The target was Peptidase M15.

Target sequence: MNPKLLTMLDELREVYGHPIKITSSYRSPDHPIEAAKSSPGEHAHGAAVDIVSDSGGKTFRLVKAAIQVGFQRIGISRKKGFIHLGIGYPGAPDKTIWTY

Starting antibody Fv, numbered sequentially along each chain: VH: EVQLQESGPSLVKPSQTLSLTCSVTGDSVTRYLQSWIRKFPGNKLEYMGYIDTEGDTYYHPSLKSRISITRDTSKNQYYLQLNSVTTEDTATYYCASRRSPVWGAGTTVTVSS VL: DIVLTQSPATLSVTPGDSVSLSCRASQSVNDYLHWYQQKSHESPRLLIKYASRSVSGIPSRFSGSGSGTDFTLSINSVETEDFGMYFCQQDDSDPWTFGGGTKLEIK

No binder described here was made or assayed; all structures and binding effects are predictions.

## Mutant 1

Heavy-chain Y32R+S100H altered two residues facing a target helix: Y32 had packed against target E14 and V15, and the backbone of S100 had hydrogen-bonded to E14. Introducing them gave looser predicted binding than the starting design, which remained the current lead. The mutant could not be placed reliably, so its contacts were unknown. Arginine may have covered V15 less well than an aromatic ring.

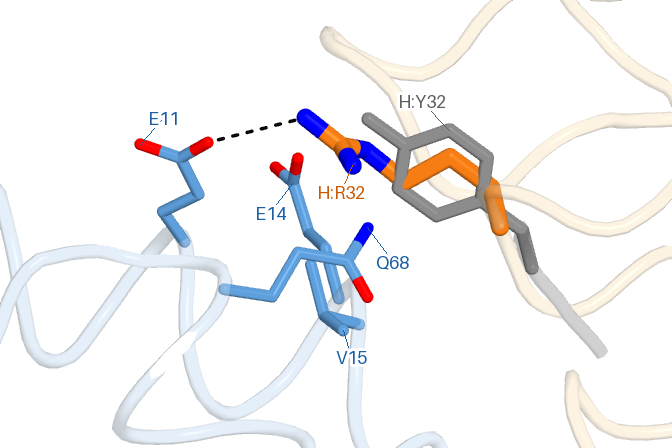
Heavy-chain Y32R near target E11, E14, V15 and Q68, with the old side chain in gray, the new in orange and target residues in blue. Here and below, any dashes link polar atoms that lie close in one sampled model; the text counts only contacts that most of the models share.

## Mutant 2

In heavy-chain T53I + light-chain Y50K, the original threonine had grazed target V15 and the tyrosine had lain against target R13. Predicted affinity stood far below that of the current lead. No dependable pose emerged, but lysine would have put a positive charge beside R13, a plausible source of repulsion.

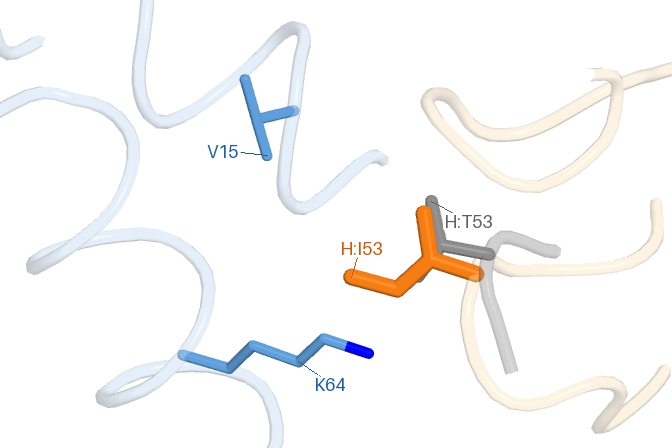
Heavy-chain T53I with target V15 and K64.

## Mutant 3

Heavy-chain Y32K+D52Y replaced the ring over target E14 and V15 and an aspartate that had hydrogen-bonded to target H18 and formed a salt bridge with R61. The computed verdict was severe impairment. The binding geometry was uncertain; losing both aromatic packing and a charge partner for R61 probably mattered.

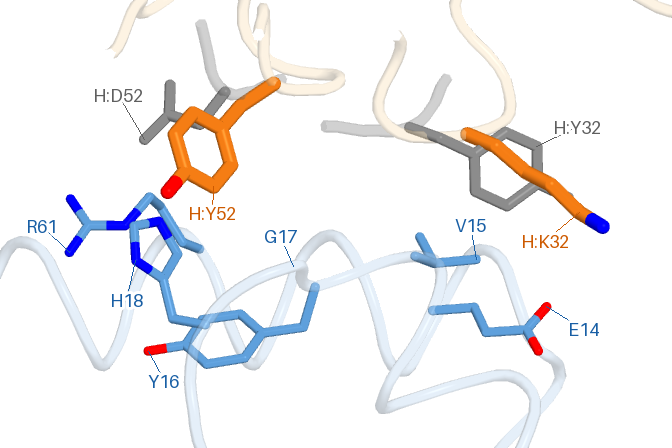
Heavy-chain D52Y and Y32K with target E14 to H18 and R61.

## Mutant 4

Heavy-chain P101S + light-chain W96R changed a CDR-H3 proline with no persistent target contact and a CDR-L3 tryptophan that had brushed target G17. The mutant was classed as stabilizing for predicted binding and became the current lead.

Light-chain R96 hydrogen-bonded to the G17 backbone, while heavy-chain R98 gave up its own bond there and packed against target E14. Light-chain K49 gained a salt bridge to E14. Glycine leaves its backbone accessible, which probably suited a long hydrogen-bond donor. Heavy-chain S101 made no steady contact, although an indirect contribution remained possible.

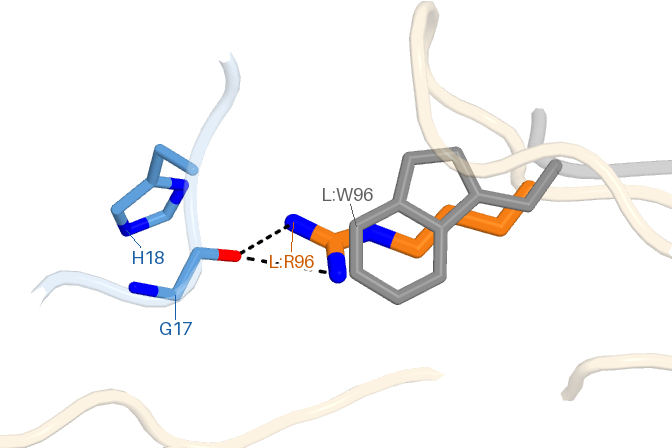
Light-chain W96R with target G17 and H18.

## Mutant 5

Heavy-chain Y50F+R99Y acted on a tyrosine packed against target H18 and an arginine at the fringe of target E14. In the model, the pair appeared to hurt binding badly.

F50 kept the H18 contact, and Y99 packed on E14 and G17. Heavy-chain R98 and light-chain K49 gained salt bridges to target E14 and D10, respectively, but the bond from heavy-chain S100 to E14 and the bridge from light-chain D31 to target R13 disappeared. The bulky ring at position 99 may have displaced neighboring loops.

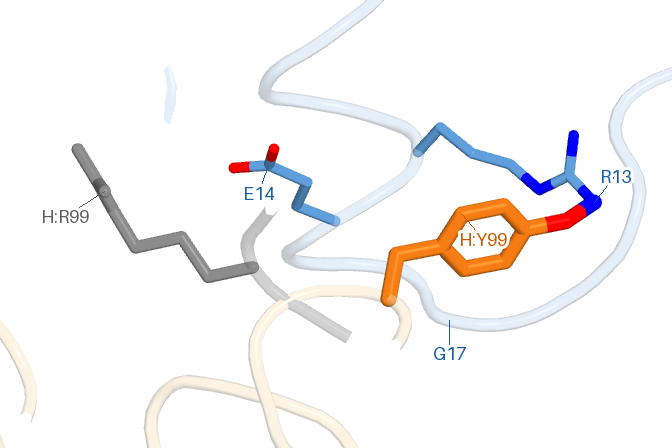
Heavy-chain R99Y with target R13, E14 and G17, the old binder superimposed on the new pose.

## Mutant 6

Heavy-chain Y50M+D56N replaced the ring against target H18 and an aspartate paired with target R61. The result was a predicted affinity loss. Both new residues only skimmed those partners. Heavy-chain Y58 gained packing on H18, while light-chain Y32 lost packing on target R13. A flexible chain and a neutral amide were probably poor stand-ins for a flat ring and a negative charge.

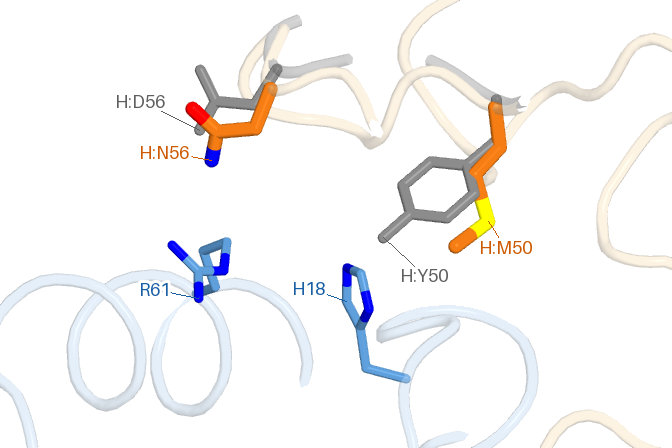
Heavy-chain D56N and Y50M with target H18 and R61.

## Mutant 7

Light-chain D92E+R96M changed an aspartate marginally touching target P19 and the arginine bonded to the target G17 backbone. Their introduction gave much looser predicted binding. The complex could not be modelled with confidence, though methionine's inability to donate that hydrogen bond offered a likely reason.

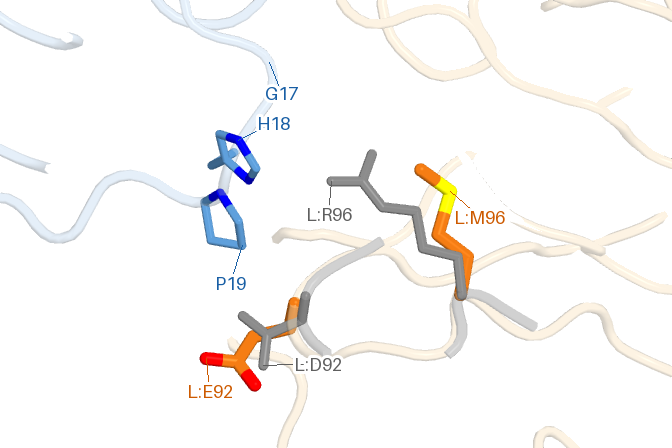
Light-chain R96M and D92E with target G17, H18 and P19.

## Mutant 8

Heavy-chain R99T + light-chain D92N removed two charges that had made only glancing contact, with target E14 and P19 respectively. Predicted affinity stood above that of the current lead, which this mutant replaced.

T99 packed against target G17 and N92 stayed peripheral, while the backbone bond from heavy-chain S100 to E14 was lost. Compact threonine may have fitted the target loop better than arginine or tyrosine, but the two substitutions were not tested separately.

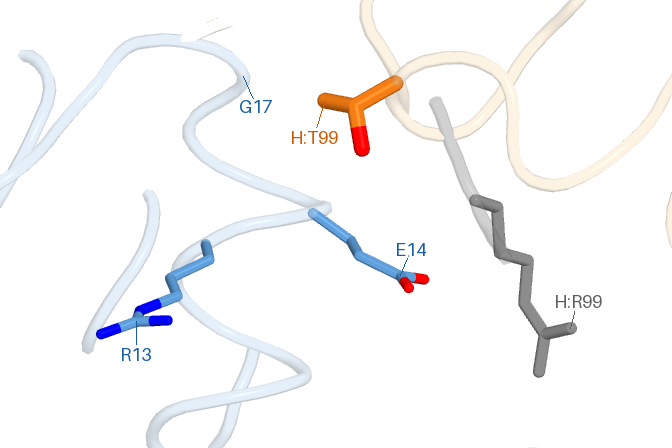
Heavy-chain R99T with target R13, E14 and G17, the old binder superimposed on the new pose.

## Mutant 9

Heavy-chain R31I+R98G replaced two arginines: R31 had formed a salt bridge with target E11 in the current lead, and R98 had just reached target E14. The computed verdict was impairment. I31 grazed target V15 and Q68, G98 remained marginal, and heavy-chain T99 gained packing on E14. Removing positive charge opposite these helical glutamates was the likely cost.

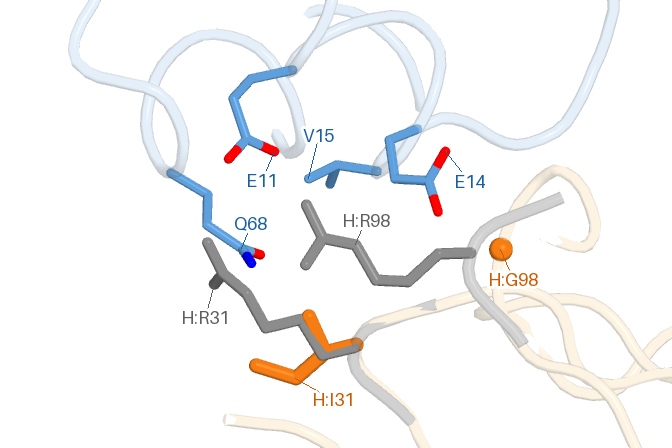
Heavy-chain R31I and R98G with target E11, E14, V15 and Q68.

## Mutant 10

Heavy-chain R98E + light-chain K49G changed two lightly engaged basic residues, R98 beside target E14 and the framework residue K49 beside target D10 and E14. The pair was predicted to be strongly destabilizing for binding. No trustworthy pose was obtained. Even without close contacts, the original charges may have complemented this acidic patch, which glutamate would tend to repel.

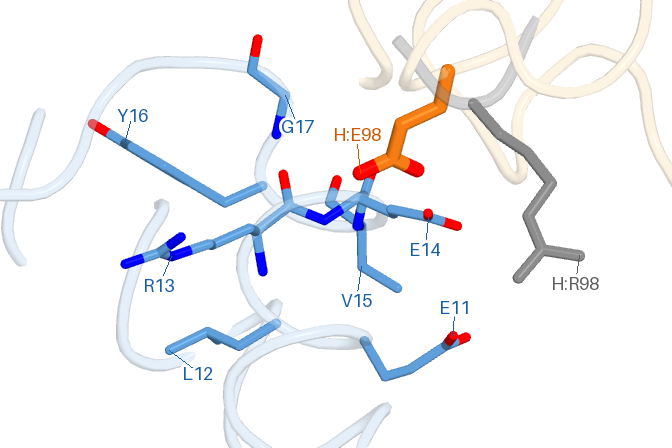
Heavy-chain R98E with target E11 to G17, the mutant superimposed on the earlier design's pose.

## Mutant 11

Heavy-chain Y32F+L33Y altered neighbors in CDR-H1. Y32 had hydrogen-bonded to target E11 and packed on E14 and V15, and L33 had rested on target G17. The substitutions appeared to harm modelled binding greatly.

F32 retained the packing but lacked the hydroxyl for E11. Y33 contacted E14 and G17, and heavy-chain E54 gained packing on target F60. The added contacts did not compensate, perhaps because a polar bond was lost and tyrosine crowded the space leucine had filled.

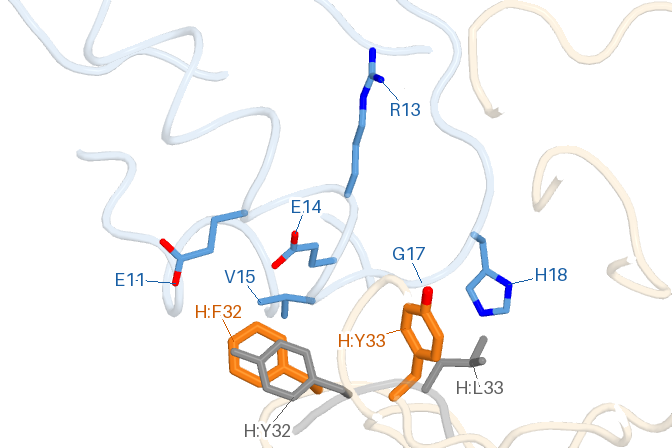
Heavy-chain Y32F and L33Y with target E11, R13, E14, V15, G17 and H18.

## Mutant 12

In heavy-chain D52E + light-chain D31F, the original D52 had engaged target H18 and R61, and D31 had formed a salt bridge with target R13. The mutant showed a predicted affinity loss. E52 preserved the hydrogen bond, packing and salt bridge of its predecessor, whereas F31 had no lasting target contact. The missing charge partner for R13 was therefore the more likely cause.

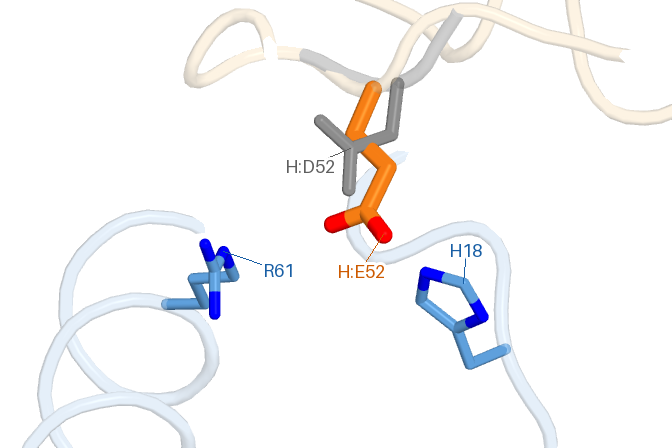
Heavy-chain D52E with target H18 and R61.

## Mutant 13

Heavy-chain R98P + light-chain R96Q replaced the arginine near target E14 and the one bonded to the target G17 backbone. Introducing them gave far looser predicted binding. The pose was too uncertain to interpret. Proline may have distorted CDR-H3, and glutamine, although a hydrogen-bond donor, lacked the reach and charge of arginine.

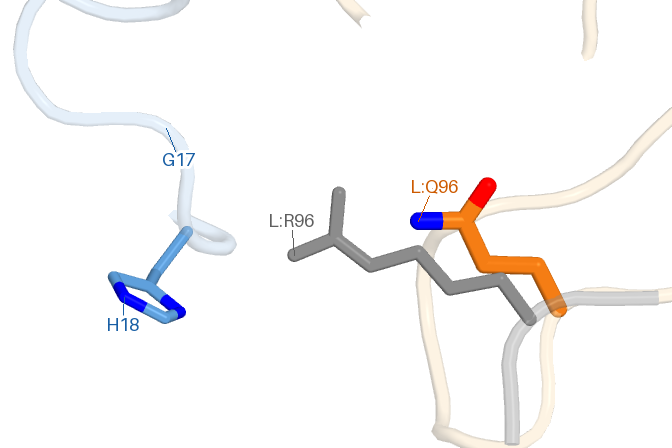
Light-chain R96Q with target G17 and H18.

## Mutant 14

Heavy-chain T57I + light-chain D91T changed a threonine with no steady target contact and an aspartate at the edge of target P19. Predicted affinity exceeded that of the current lead, and the mutant took its place.

Neither new residue added a contact. Elsewhere in the heavy chain, R31 packed on target Q68, Y32 packed on E11, and T99 hydrogen-bonded to the G17 backbone. The effect was presumably indirect, perhaps through loop positioning, and could not be assigned to either substitution.

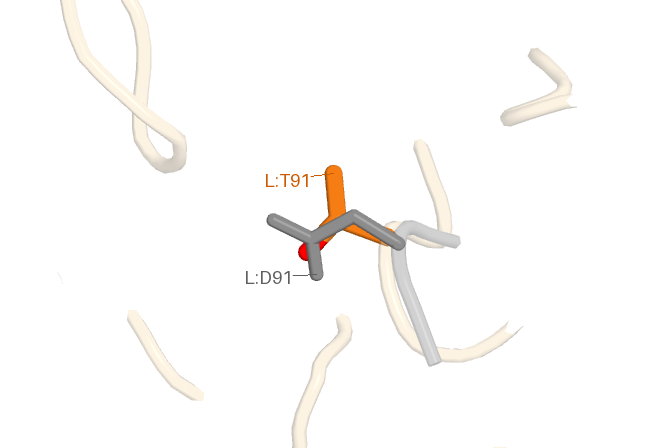
Light-chain D91T, with no target residue near enough to be drawn.

## Mutant 15

Light-chain R53I+R96P removed the arginine paired with target D10 and the arginine bonded to the target G17 backbone. The computed verdict was severe impairment.

Neither replacement held a target contact. Heavy-chain R31, Y32 and T99 also lost interactions with target Q68, E11 and E14, respectively. New salt bridges from heavy-chain R98 to E14 and light-chain K49 to D10 did not offset this, suggesting that the original polar anchors were hard to replace.

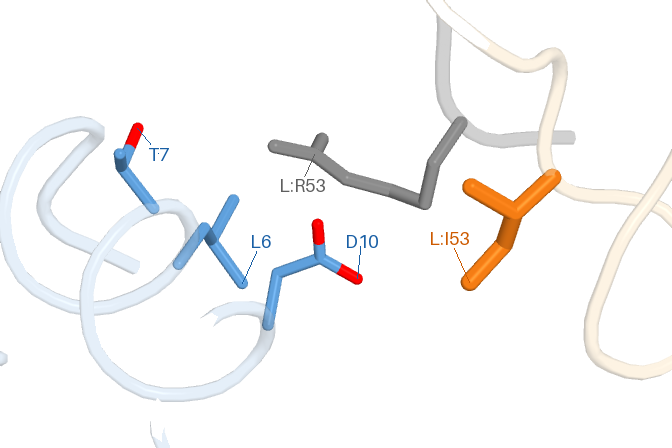
Light-chain R53I with target L6, T7 and D10.

## Mutant 16

Heavy-chain R31H+Y50F changed the arginine contacting target E11 and Q68 and the tyrosine against target H18. The pair was classed as destabilizing for predicted binding. H31 only brushed target V15 and Q68, F50 still packed on H18, and light-chain K49 gained packing on target D10. Histidine, shorter and mostly neutral, probably could not sustain the E11 salt bridge, although the missing tyrosine hydroxyl may also have counted.

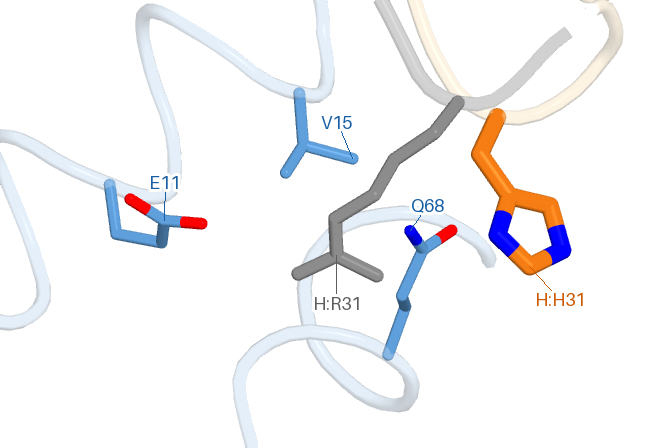
Heavy-chain R31H with target E11, V15 and Q68.

## Mutant 17

In heavy-chain R98N + light-chain Y32V, the original arginine had skirted target E11 and E14, and the tyrosine had packed on target R13 and P19 and hydrogen-bonded to the I20 backbone. The pair appeared to weaken modelled binding sharply.

N98 packed on target G17, but V32 made no steady contact, probably being too short to span helix and loop. Heavy-chain R31 also lost its packing on target Q68, and heavy-chain Y32 its hold on E11.

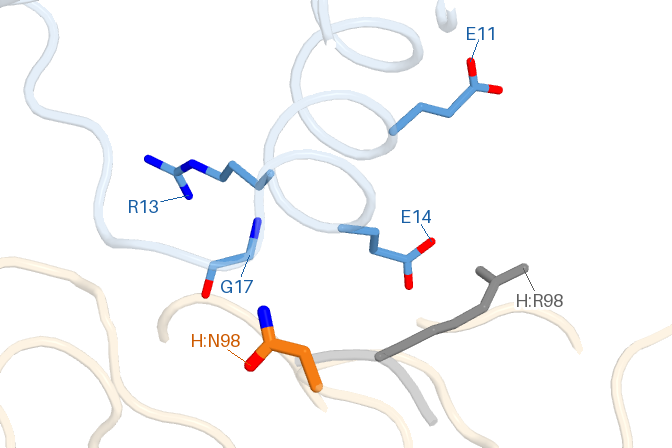
Heavy-chain R98N with target E11, R13, E14 and G17.

## Mutant 18

Heavy-chain L33Y + light-chain D31E enlarged the leucine on target G17 and the aspartate paired with target R13. The outcome was a large predicted affinity loss.

Both contacts survived, and heavy-chain R31, E54 and T99 gained interactions with target Q68, K64 and E14, respectively. However, hydrogen bonds were lost from heavy-chain D52 to target H18, T99 to G17, and S100 to E14, the last having been present again in the current lead. As in mutant 11, tyrosine at position 33 may have been too bulky.

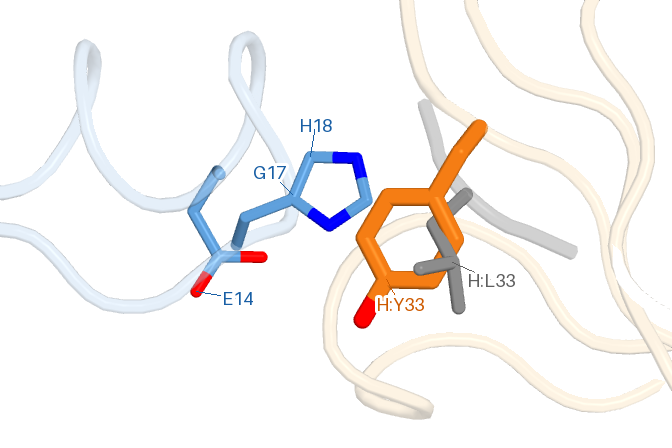
Heavy-chain L33Y with target E14, G17 and H18.

## Final design and target preferences

Mutant 14 was the best design overall, carrying heavy-chain T57I+R99T+P101S and light-chain D91T+D92N+W96R. Its predicted binding was far better than that of the starting design, and its interface was modelled with confidence.

Final sequence: VH: EVQLQESGPSLVKPSQTLSLTCSVTGDSVTRYLQSWIRKFPGNKLEYMGYIDTEGDIYYHPSLKSRISITRDTSKNQYYLQLNSVTTEDTATYYCASRTSSVWGAGTTVTVSS VL: DIVLTQSPATLSVTPGDSVSLSCRASQSVNDYLHWYQQKSHESPRLLIKYASRSVSGIPSRFSGSGSGTDFTLSINSVETEDFGMYFCQQTNSDPRTFGGGTKLEIK

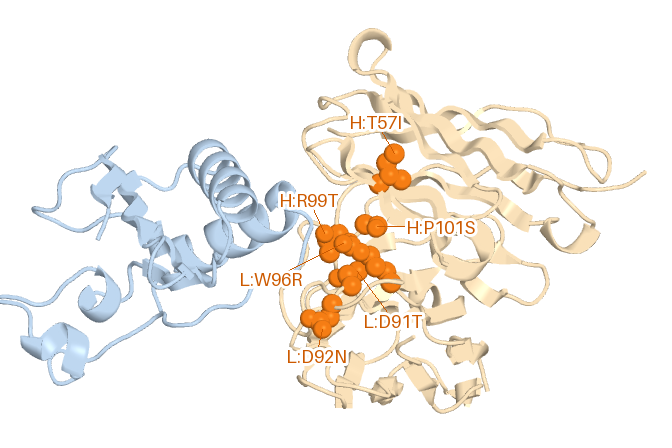
The final complex, with the target in pale blue, the binder in pale orange and side chains differing from the start as orange spheres.

The predictions favored matching the target's helical charges individually. Target D10 and E11 were met by light-chain R53 and heavy-chain R31, and target R13, R61 and K64 by the acidic light-chain D31 and heavy-chain D52, D56 and E54. Tyrosines supplied broad packing: heavy-chain Y32 over target E11, E14 and V15, heavy-chain Y50 against H18, light-chain Y32 across R13 and P19, and light-chain Y50 over R13 and E14. Their hydroxyls also offered hydrogen bonds.

At target G17, the models favored a long donor at light-chain 96 and modestly sized neighbors, heavy-chain L33 and T99, with heavy-chain S100 bonding to nearby E14. They disfavored removing salt-bridge partners, replacing interface tyrosines, placing large rings at heavy-chain 33 or 99, and giving up either light-chain R96 or the lightly engaged heavy-chain R98. Because every mutant carried paired substitutions, these preferences for individual positions remained inferences.